Student: The target is ImmR, a helix-turn-helix transcriptional regulator from Bacillota, and the binder is an antibody Fv.

Target: MYKRIRDLREDRDLTQKNMGEILNCSQRIYSNYECGDVDIPTQILIKLAEFHNTSVDYLLDLTDDKRPYSRKRNSST

Starting design: VH: QVQLVQSGAEVKKPGASVKVSCKAFGYIFTDFNIHWVRQAPGQGLEWVGWIRPSSGKTNYAQKFQGRVTMTRDTSISTAYMELSRLRSDDTAVYYCARKLNDDSALAIWGQGTMVTVSS VL: DIQMTQSPSSVSASVGDRVTIACRASESISFLLNWYQQRPGKAPQLLIYAASSLQSGVPSRFSGSGSGTDFTLTINSLQPEDFATYYCQQNYNHPYTFGGGTKLEIK

This is the structural model for those sequences.
Amino acid sequence: MYKRIRDLREDRDLTQKNMGEILNCSQRIYSNYECGDVDIPTQILIKLAEFHNTSVDYLLDLTDDKRPYSRKRNSST
Amino acid sequence: QVQLVQSGAEVKKPGASVKVSCKAFGYIFTDFNIHWVRQAPGQGLEWVGWIRPSSGKTNYAQKFQGRVTMTRDTSISTAYMELSRLRSDDTAVYYCARKLNDDSALAIWGQGTMVTVSS
Amino acid sequence: DIQMTQSPSSVSASVGDRVTIACRASESISFLLNWYQQRPGKAPQLLIYAASSLQSGVPSRFSGSGSGTDFTLTINSLQPEDFATYYCQQNYNHPYTFGGGTKLEIK
Repeated sequence: MYKRIRDLREDRDLTQKNMGEILNCSQRIYSNYECGDVDIPTQILIKLAEFHNTSVDYLLDLTDDKRPYSRKRNSST
Repeated sequence: QVQLVQSGAEVKKPGASVKVSCKAFGYIFTDFNIHWVRQAPGQGLEWVGWIRPSSGKTNYAQKFQGRVTMTRDTSISTAYMELSRLRSDDTAVYYCARKLNDDSALAIWGQGTMVTVSS
Repeated sequence: DIQMTQSPSSVSASVGDRVTIACRASESISFLLNWYQQRPGKAPQLLIYAASSLQSGVPSRFSGSGSGTDFTLTINSLQPEDFATYYCQQNYNHPYTFGGGTKLEIK
């Protein structure tokens, strides 16, 4: 169970189906990611961290600091 | 049948507060957030925020931060929105709404509560 | 905040016409775009969610399309009950925001 990933989704009042639309996967696949039934692909973790404006470490309960880390910049603003 | 029923119209003076109620029927009240949306006469729709009835957690649009308080009483399946330090541009119909089961789109709306703020 | 821009702000049309209403988001909102109909004196009613999914009980003459920033509501063969104001709304990020509305009038 990835409690922080669920909490971040619920704090936006989004459904698991909404997350599937954002991540381009089915609701069932997203539900499996969120409850920990399958490992989350690295690309999905990156997208989740970007979407929630946080770090992968926060998503995985490895830190209590919700703020994202400084990100590598290439011509983006 | 799922339904939200709101309290009646209110007339208030500037500087007062108003508390609007929204009673839920036909579903488990604590399973869904209650959103509040307002509409000034002749104007569009404006999201105020939501309350999660299971925990009491709230999320307010920044514009209302410090003036709005959302509460609930789970024993009577009722949500409340209180807006303080009223001014004339708070005159609006205030709606409560609930999302679909499978999407966050707002499918179930109360009938609206007209709040008029006038001297 | 994500700004939602609707166009046109009003449109005049006849029963049986086809009408298209546009909605543009100031940043990508994926498919998290909803359409509401509001008749005078009534609460809004959900028509379309997730850009293109038709809400239960909504006639099939209503359809939605788009993703990212550009979205369209289409009403085929207008009926008398369709003369109302239409709002788009994003639920991608807080605060949830609505378009300014499109008033659909007879003639």

Where do they meet?

Tutor: At a target loop, Asp13 to Thr15, and nearby helices. VH faces the target's acidic Glu10, Asp11 and Asp13, while VL reaches its Arg12, Ile22 and Phe51. Numbering is sequential along each chain. All structures and outcomes here are computed, not measured.

Student: What happens in the first trial, VH Asn33 to Leu?

Tutor: It gives a poorer predicted binder. Asn33, in CDR-H1, hydrogen-bonds to target Asp13, which leucine's side chain cannot do. The variant has no reliable placement, so that explanation is tentative.

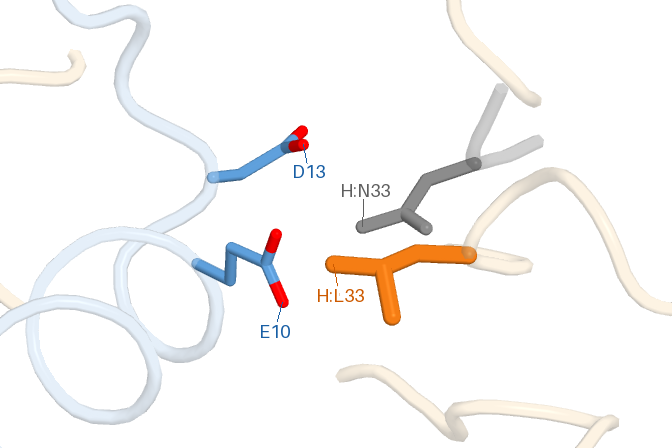
VH Asn33 to Leu near target Glu10 and Asp13, with the old side chain gray, the new orange and target residues blue. Dashes in these pictures mark polar contacts in a single prediction; a bond that most other predictions lack is treated as absent in the text.

Student: And VH Lys99 to Arg with VL Ser30 to Leu?

Tutor: This is a far better predicted binder and becomes the best design so far. In CDR-H3, lysine only rests against target Asp13, whereas arginine forms a salt bridge there and touches Thr15. VL Leu30 gives up a hydrogen bond to target Glu21's backbone but reaches Phe51 as well as Ile22. Charge pairing, hydrophobic contact or both may help.

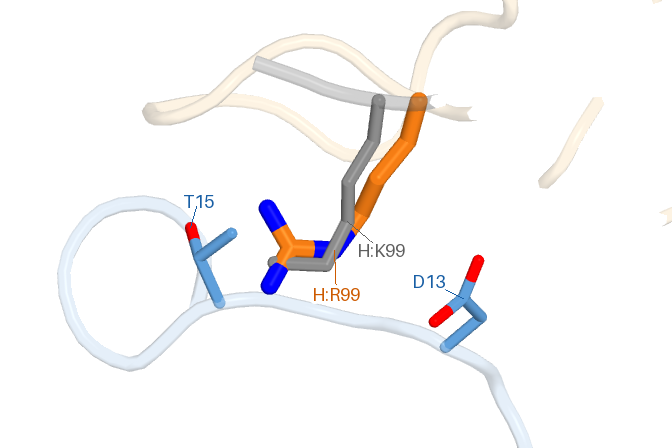
VH Lys99 to Arg beside target Asp13 and Thr15.

Student: What about VH Asn33 to Leu on this background?

Tutor: Now it makes a better predicted binder and is kept. Leucine lies against target Asp13 without the hydrogen bond, and VH Ser104 regains a bond to target Asn18. The reversal suggests that position 33 depends on its surroundings, perhaps on VH Arg99 already pairing with that aspartate.

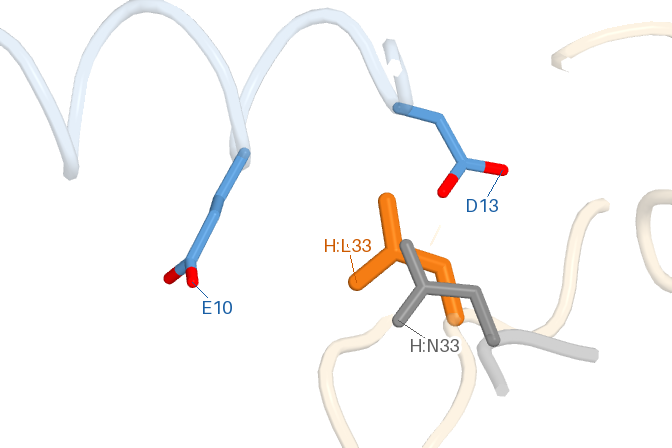
VH Asn33 to Leu beside target Glu10 and Asp13.

Student: Next, VH Arg99 to Lys with VL Tyr92 to Leu?

Tutor: The result is a far poorer predicted binder, with no dependable pose. Arginine's salt bridge to target Asp13 and tyrosine's contact with target Phe51 are both plausible losses.

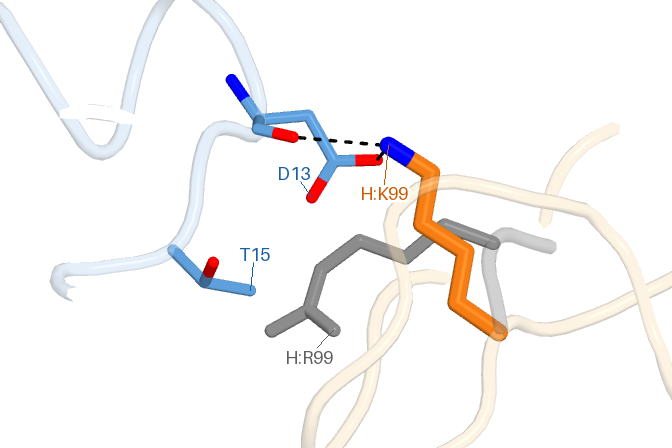
VH Arg99 to Lys near target Asp13 and Thr15.

Student: How do VH Asn101 to Glu, VL Asn91 to Ser and VL His94 to Asn fare?

Tutor: They yield a better predicted binder, and all carry forward. Before and after, these positions only graze the target. Nearby, VH Asp102 gains a backbone hydrogen bond to target Thr15 and contact with Lys17, so the benefit may be indirect.

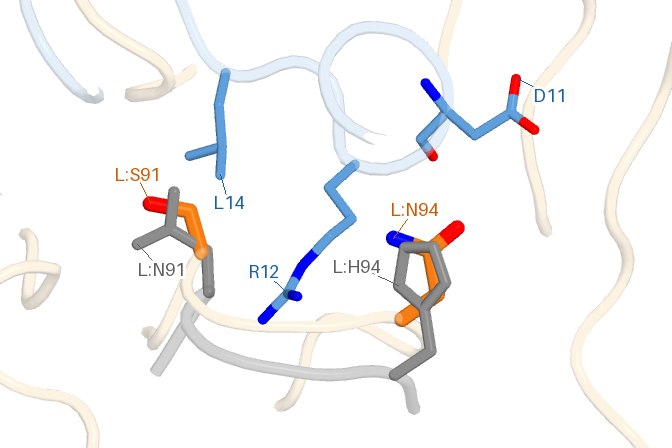
VL His94 to Asn and Asn91 to Ser near target Asp11, Arg12 and Leu14.

Student: And VH Leu33 to Asn, VH Ser104 to Thr and VL Asn93 to Arg?

Tutor: That is a poorer predicted binder than the best design so far. Thr104 still touches target Leu14 but loses the backbone hydrogen bond to Asn18, possibly because branching shifts the loop. The other two positions keep similar contacts, though VH Trp50 and VL Tyr96 lose bonds to the target backbone.

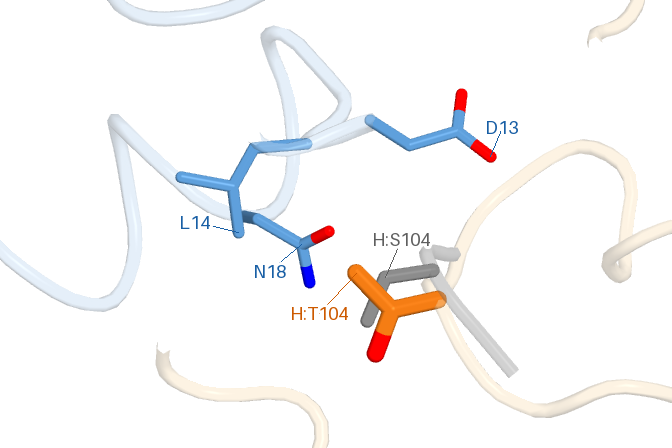
VH Ser104 to Thr near target Asp13, Leu14 and Asn18.

Student: What of VL Asn94 to Tyr with VL Tyr96 to Glu?

Tutor: A poorer predicted binder results. Within CDR-L3, Tyr94 gains hydrogen bonds to the backbone of target Asp11 and Arg12, but Glu96 loses tyrosine's bond to Arg12. Adding negative charge near an acidic patch may also hurt.

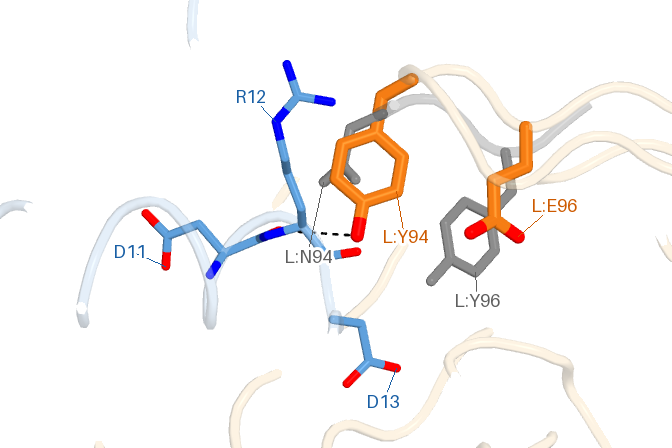
VL Asn94 to Tyr and Tyr96 to Glu near target Asp11, Arg12 and Asp13.

Student: Suppose the changes are VH Leu33 to Lys and VH Arg52 to Lys?

Tutor: The pair makes a poorer predicted binder. Lys33 takes over Arg52's hydrogen bond to target Glu10's backbone, while position 52 moves its salt bridge from target Asp11 to Glu10. Arginine's broad tip may span those residues better.

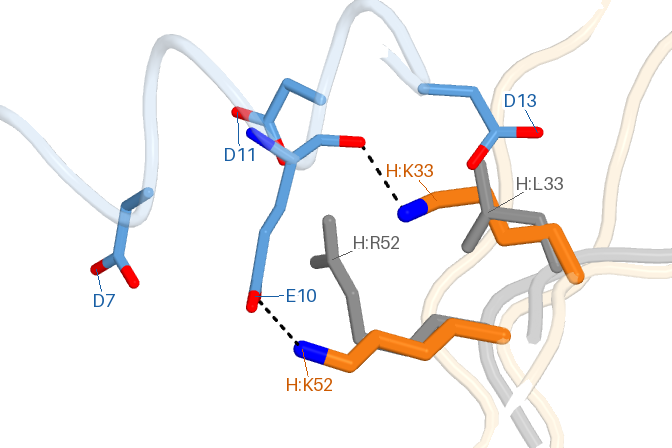
VH Leu33 to Lys and Arg52 to Lys near target Asp7, Glu10, Asp11 and Asp13.

Student: And VH His35 to Ile alone?

Tutor: It is a poorer predicted binder. Histidine hydrogen-bonds to target Asp13, while isoleucine hardly reaches it, probably leaving the carboxylate short of a partner.

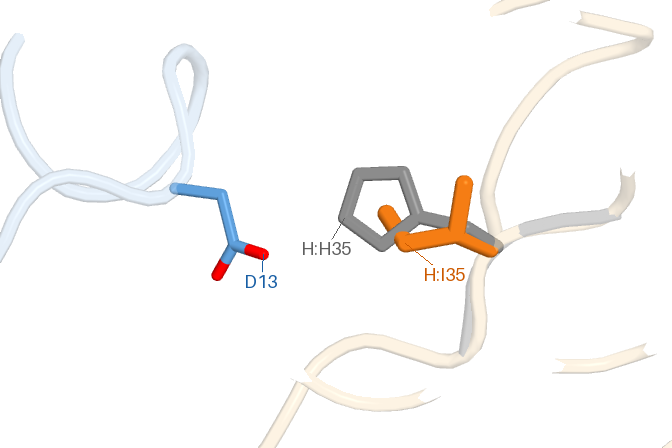
VH His35 to Ile beside target Asp13.

Student: How about VH Arg99 to Lys, VH Ser104 to Thr and VL Leu32 to Phe?

Tutor: Together they give a far poorer predicted binder. Phe32 extends from target Leu14 to Asn18 and Ile22, but Lys99 lacks the salt bridge to target Asp13 and Thr104 the backbone bond to Asn18. Extra packing apparently cannot offset the polar losses.

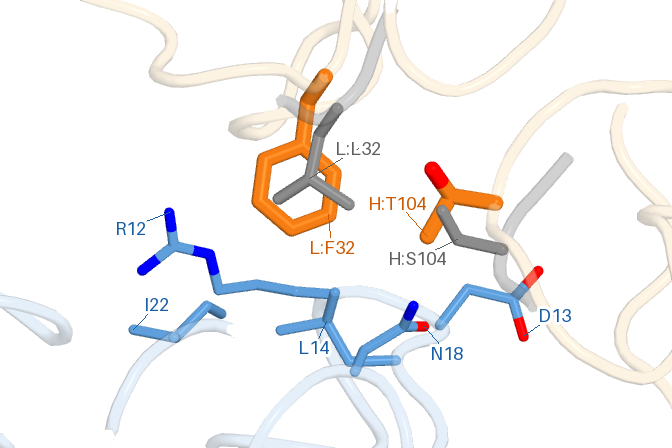
VH Ser104 to Thr and VL Leu32 to Phe near target Arg12, Asp13, Leu14, Asn18 and Ile22.

Student: Then VH Leu33 to Phe with VH Glu101 to Asp?

Tutor: This variant is a poorer predicted binder. Position 101 still only brushes target Thr15. The ring adds contact with target Glu10 but may displace VH Trp50 and Arg52, which lose their bonds to target Asp11.

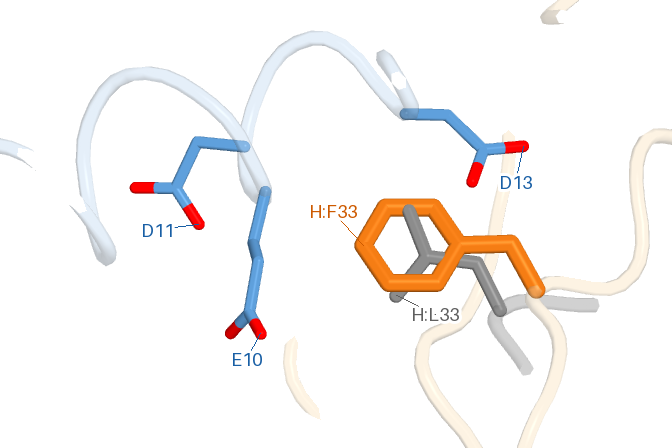
VH Leu33 to Phe near target Glu10, Asp11 and Asp13.

Student: And VH Leu33 to Tyr with VH Asp103 to Val?

Tutor: They produce a far poorer predicted binder. Tyrosine hydrogen-bonds to target Glu10's backbone, but the same Asp11 bonds disappear. Valine removes a negative charge near target Glu21 yet forfeits a hydrogen bond to Asn18, which may explain the steeper drop.

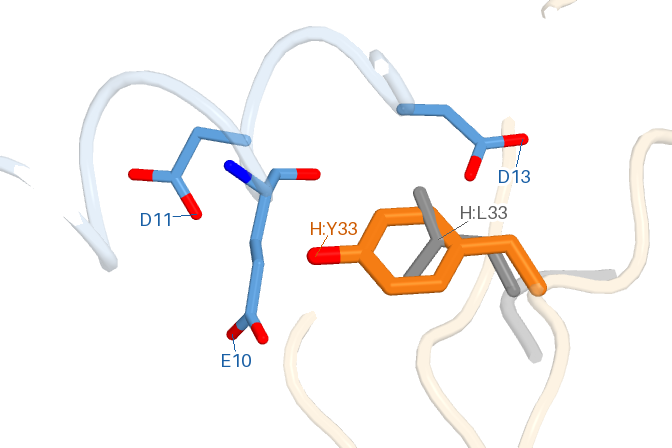
VH Leu33 to Tyr near target Glu10, Asp11 and Asp13.

Student: What does VL Ser91 to Ile do?

Tutor: By itself it makes a far poorer predicted binder. Neither residue has much target contact, but VH Arg99 and Asp102 let go of target Thr15, and Asp102 of Lys17 too. The added bulk plausibly disturbs CDR-H3.

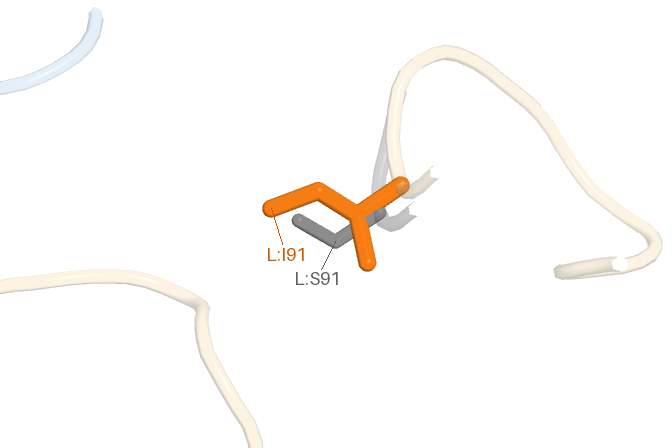
VL Ser91 to Ile, with no target residue close enough to draw.

Student: And VH Leu33 to Arg with VH Arg52 to Lys?

Tutor: The outcome is a poorer predicted binder. Arg33 acquires Arg52's bonds to target Glu10 and Asp11, and Lys52 pairs with Glu10. The contacts alone do not explain the decline.

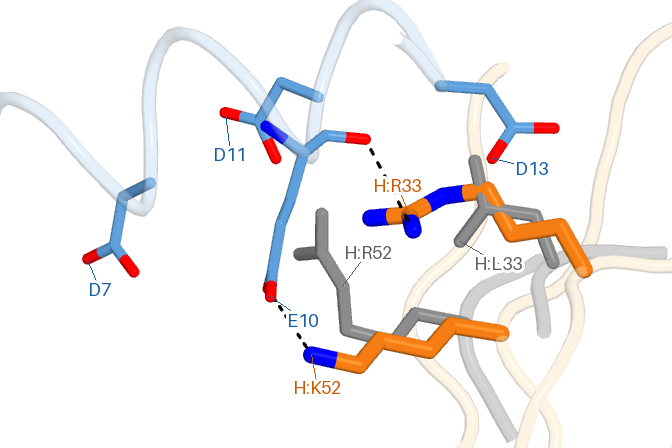
VH Leu33 to Arg and Arg52 to Lys near target Asp7, Glu10, Asp11 and Asp13.

Student: What about VH Lys57 to Arg with VH Ser104 to Leu?

Tutor: It is a far poorer predicted binder, and its placement is uncertain. Lys57 pairs with target Asp11, and Ser104 sits against target Leu14. Since arginine preserves the charge, crowding by leucine seems the likelier cause.

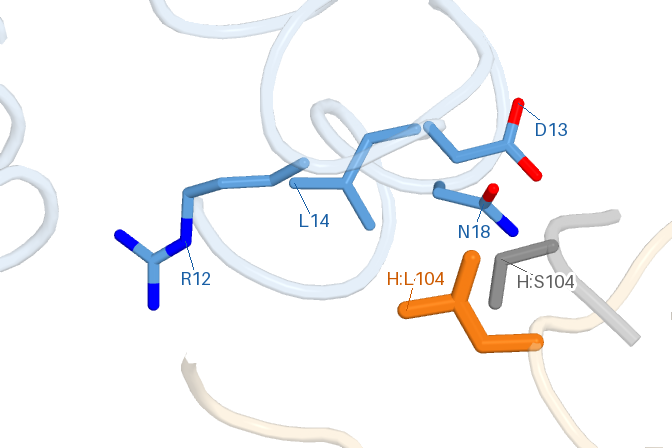
VH Ser104 to Leu near target Arg12, Asp13, Leu14 and Asn18.

Student: And VH Trp50 to Lys with VL Phe31 to Asn?

Tutor: These give a poorer predicted binder. Lys50 keeps the hydrogen bond to target Asp11's backbone but loses the packing, and Asn31 gives up most of phenylalanine's contact with target Glu21 and Ile22. Either ring may supply useful surface.

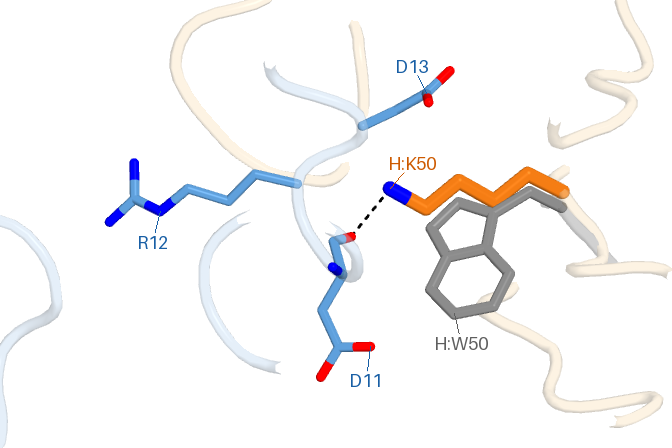
VH Trp50 to Lys near target Asp11, Arg12 and Asp13.

Student: Which design is best overall?

Tutor: The fifth trial's, a far better predicted binder than the start, with a confidently modelled interface. It carries VH Leu33, Arg99 and Glu101, and VL Leu30, Ser91 and Asn94.

Final design: VH: QVQLVQSGAEVKKPGASVKVSCKAFGYIFTDFLIHWVRQAPGQGLEWVGWIRPSSGKTNYAQKFQGRVTMTRDTSISTAYMELSRLRSDDTAVYYCARRLEDDSALAIWGQGTMVTVSS VL: DIQMTQSPSSVSASVGDRVTIACRASESILFLLNWYQQRPGKAPQLLIYAASSLQSGVPSRFSGSGSGTDFTLTINSLQPEDFATYYCQQSYNNPYTFGGGTKLEIK

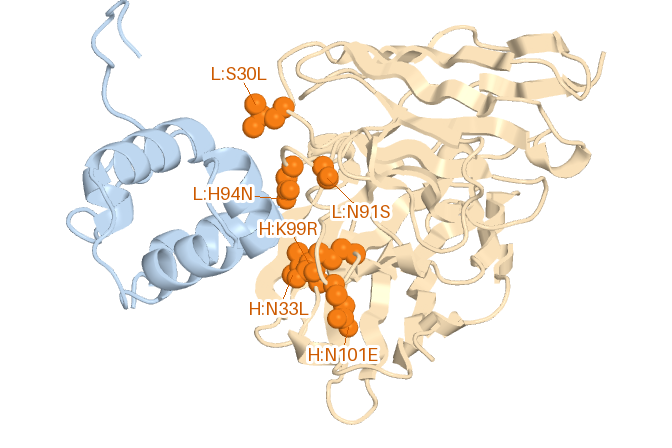
The final complex, with the target pale blue, the binder pale orange and side chains that differ from the start as orange spheres.

Student: So what does this target want?

Tutor: The predictions favor well-placed partners for its acidic patch: VH Arg99 and His35 at target Asp13, and VH Trp50, Arg52 and Lys57 around Asp11. They favor hydrophobic VL Leu30, Phe31 and Tyr92 over target Ile22 and Phe51, plus hydrogen bonds from VH Asp103 and Ser104 to target Asn18 and from VL Tyr96 to target Arg12's backbone. Leucine suits VH 33 once VH Arg99 and VL Leu30 are present.

They disfavor isoleucine at VH 35 or VL 91, where a polar partner and a small residue, respectively, seem needed. Less certainly, because those changes come in groups, they also disfavor bulk at VH 104, aromatic or positive residues at VH 33, and an acid at VL 96.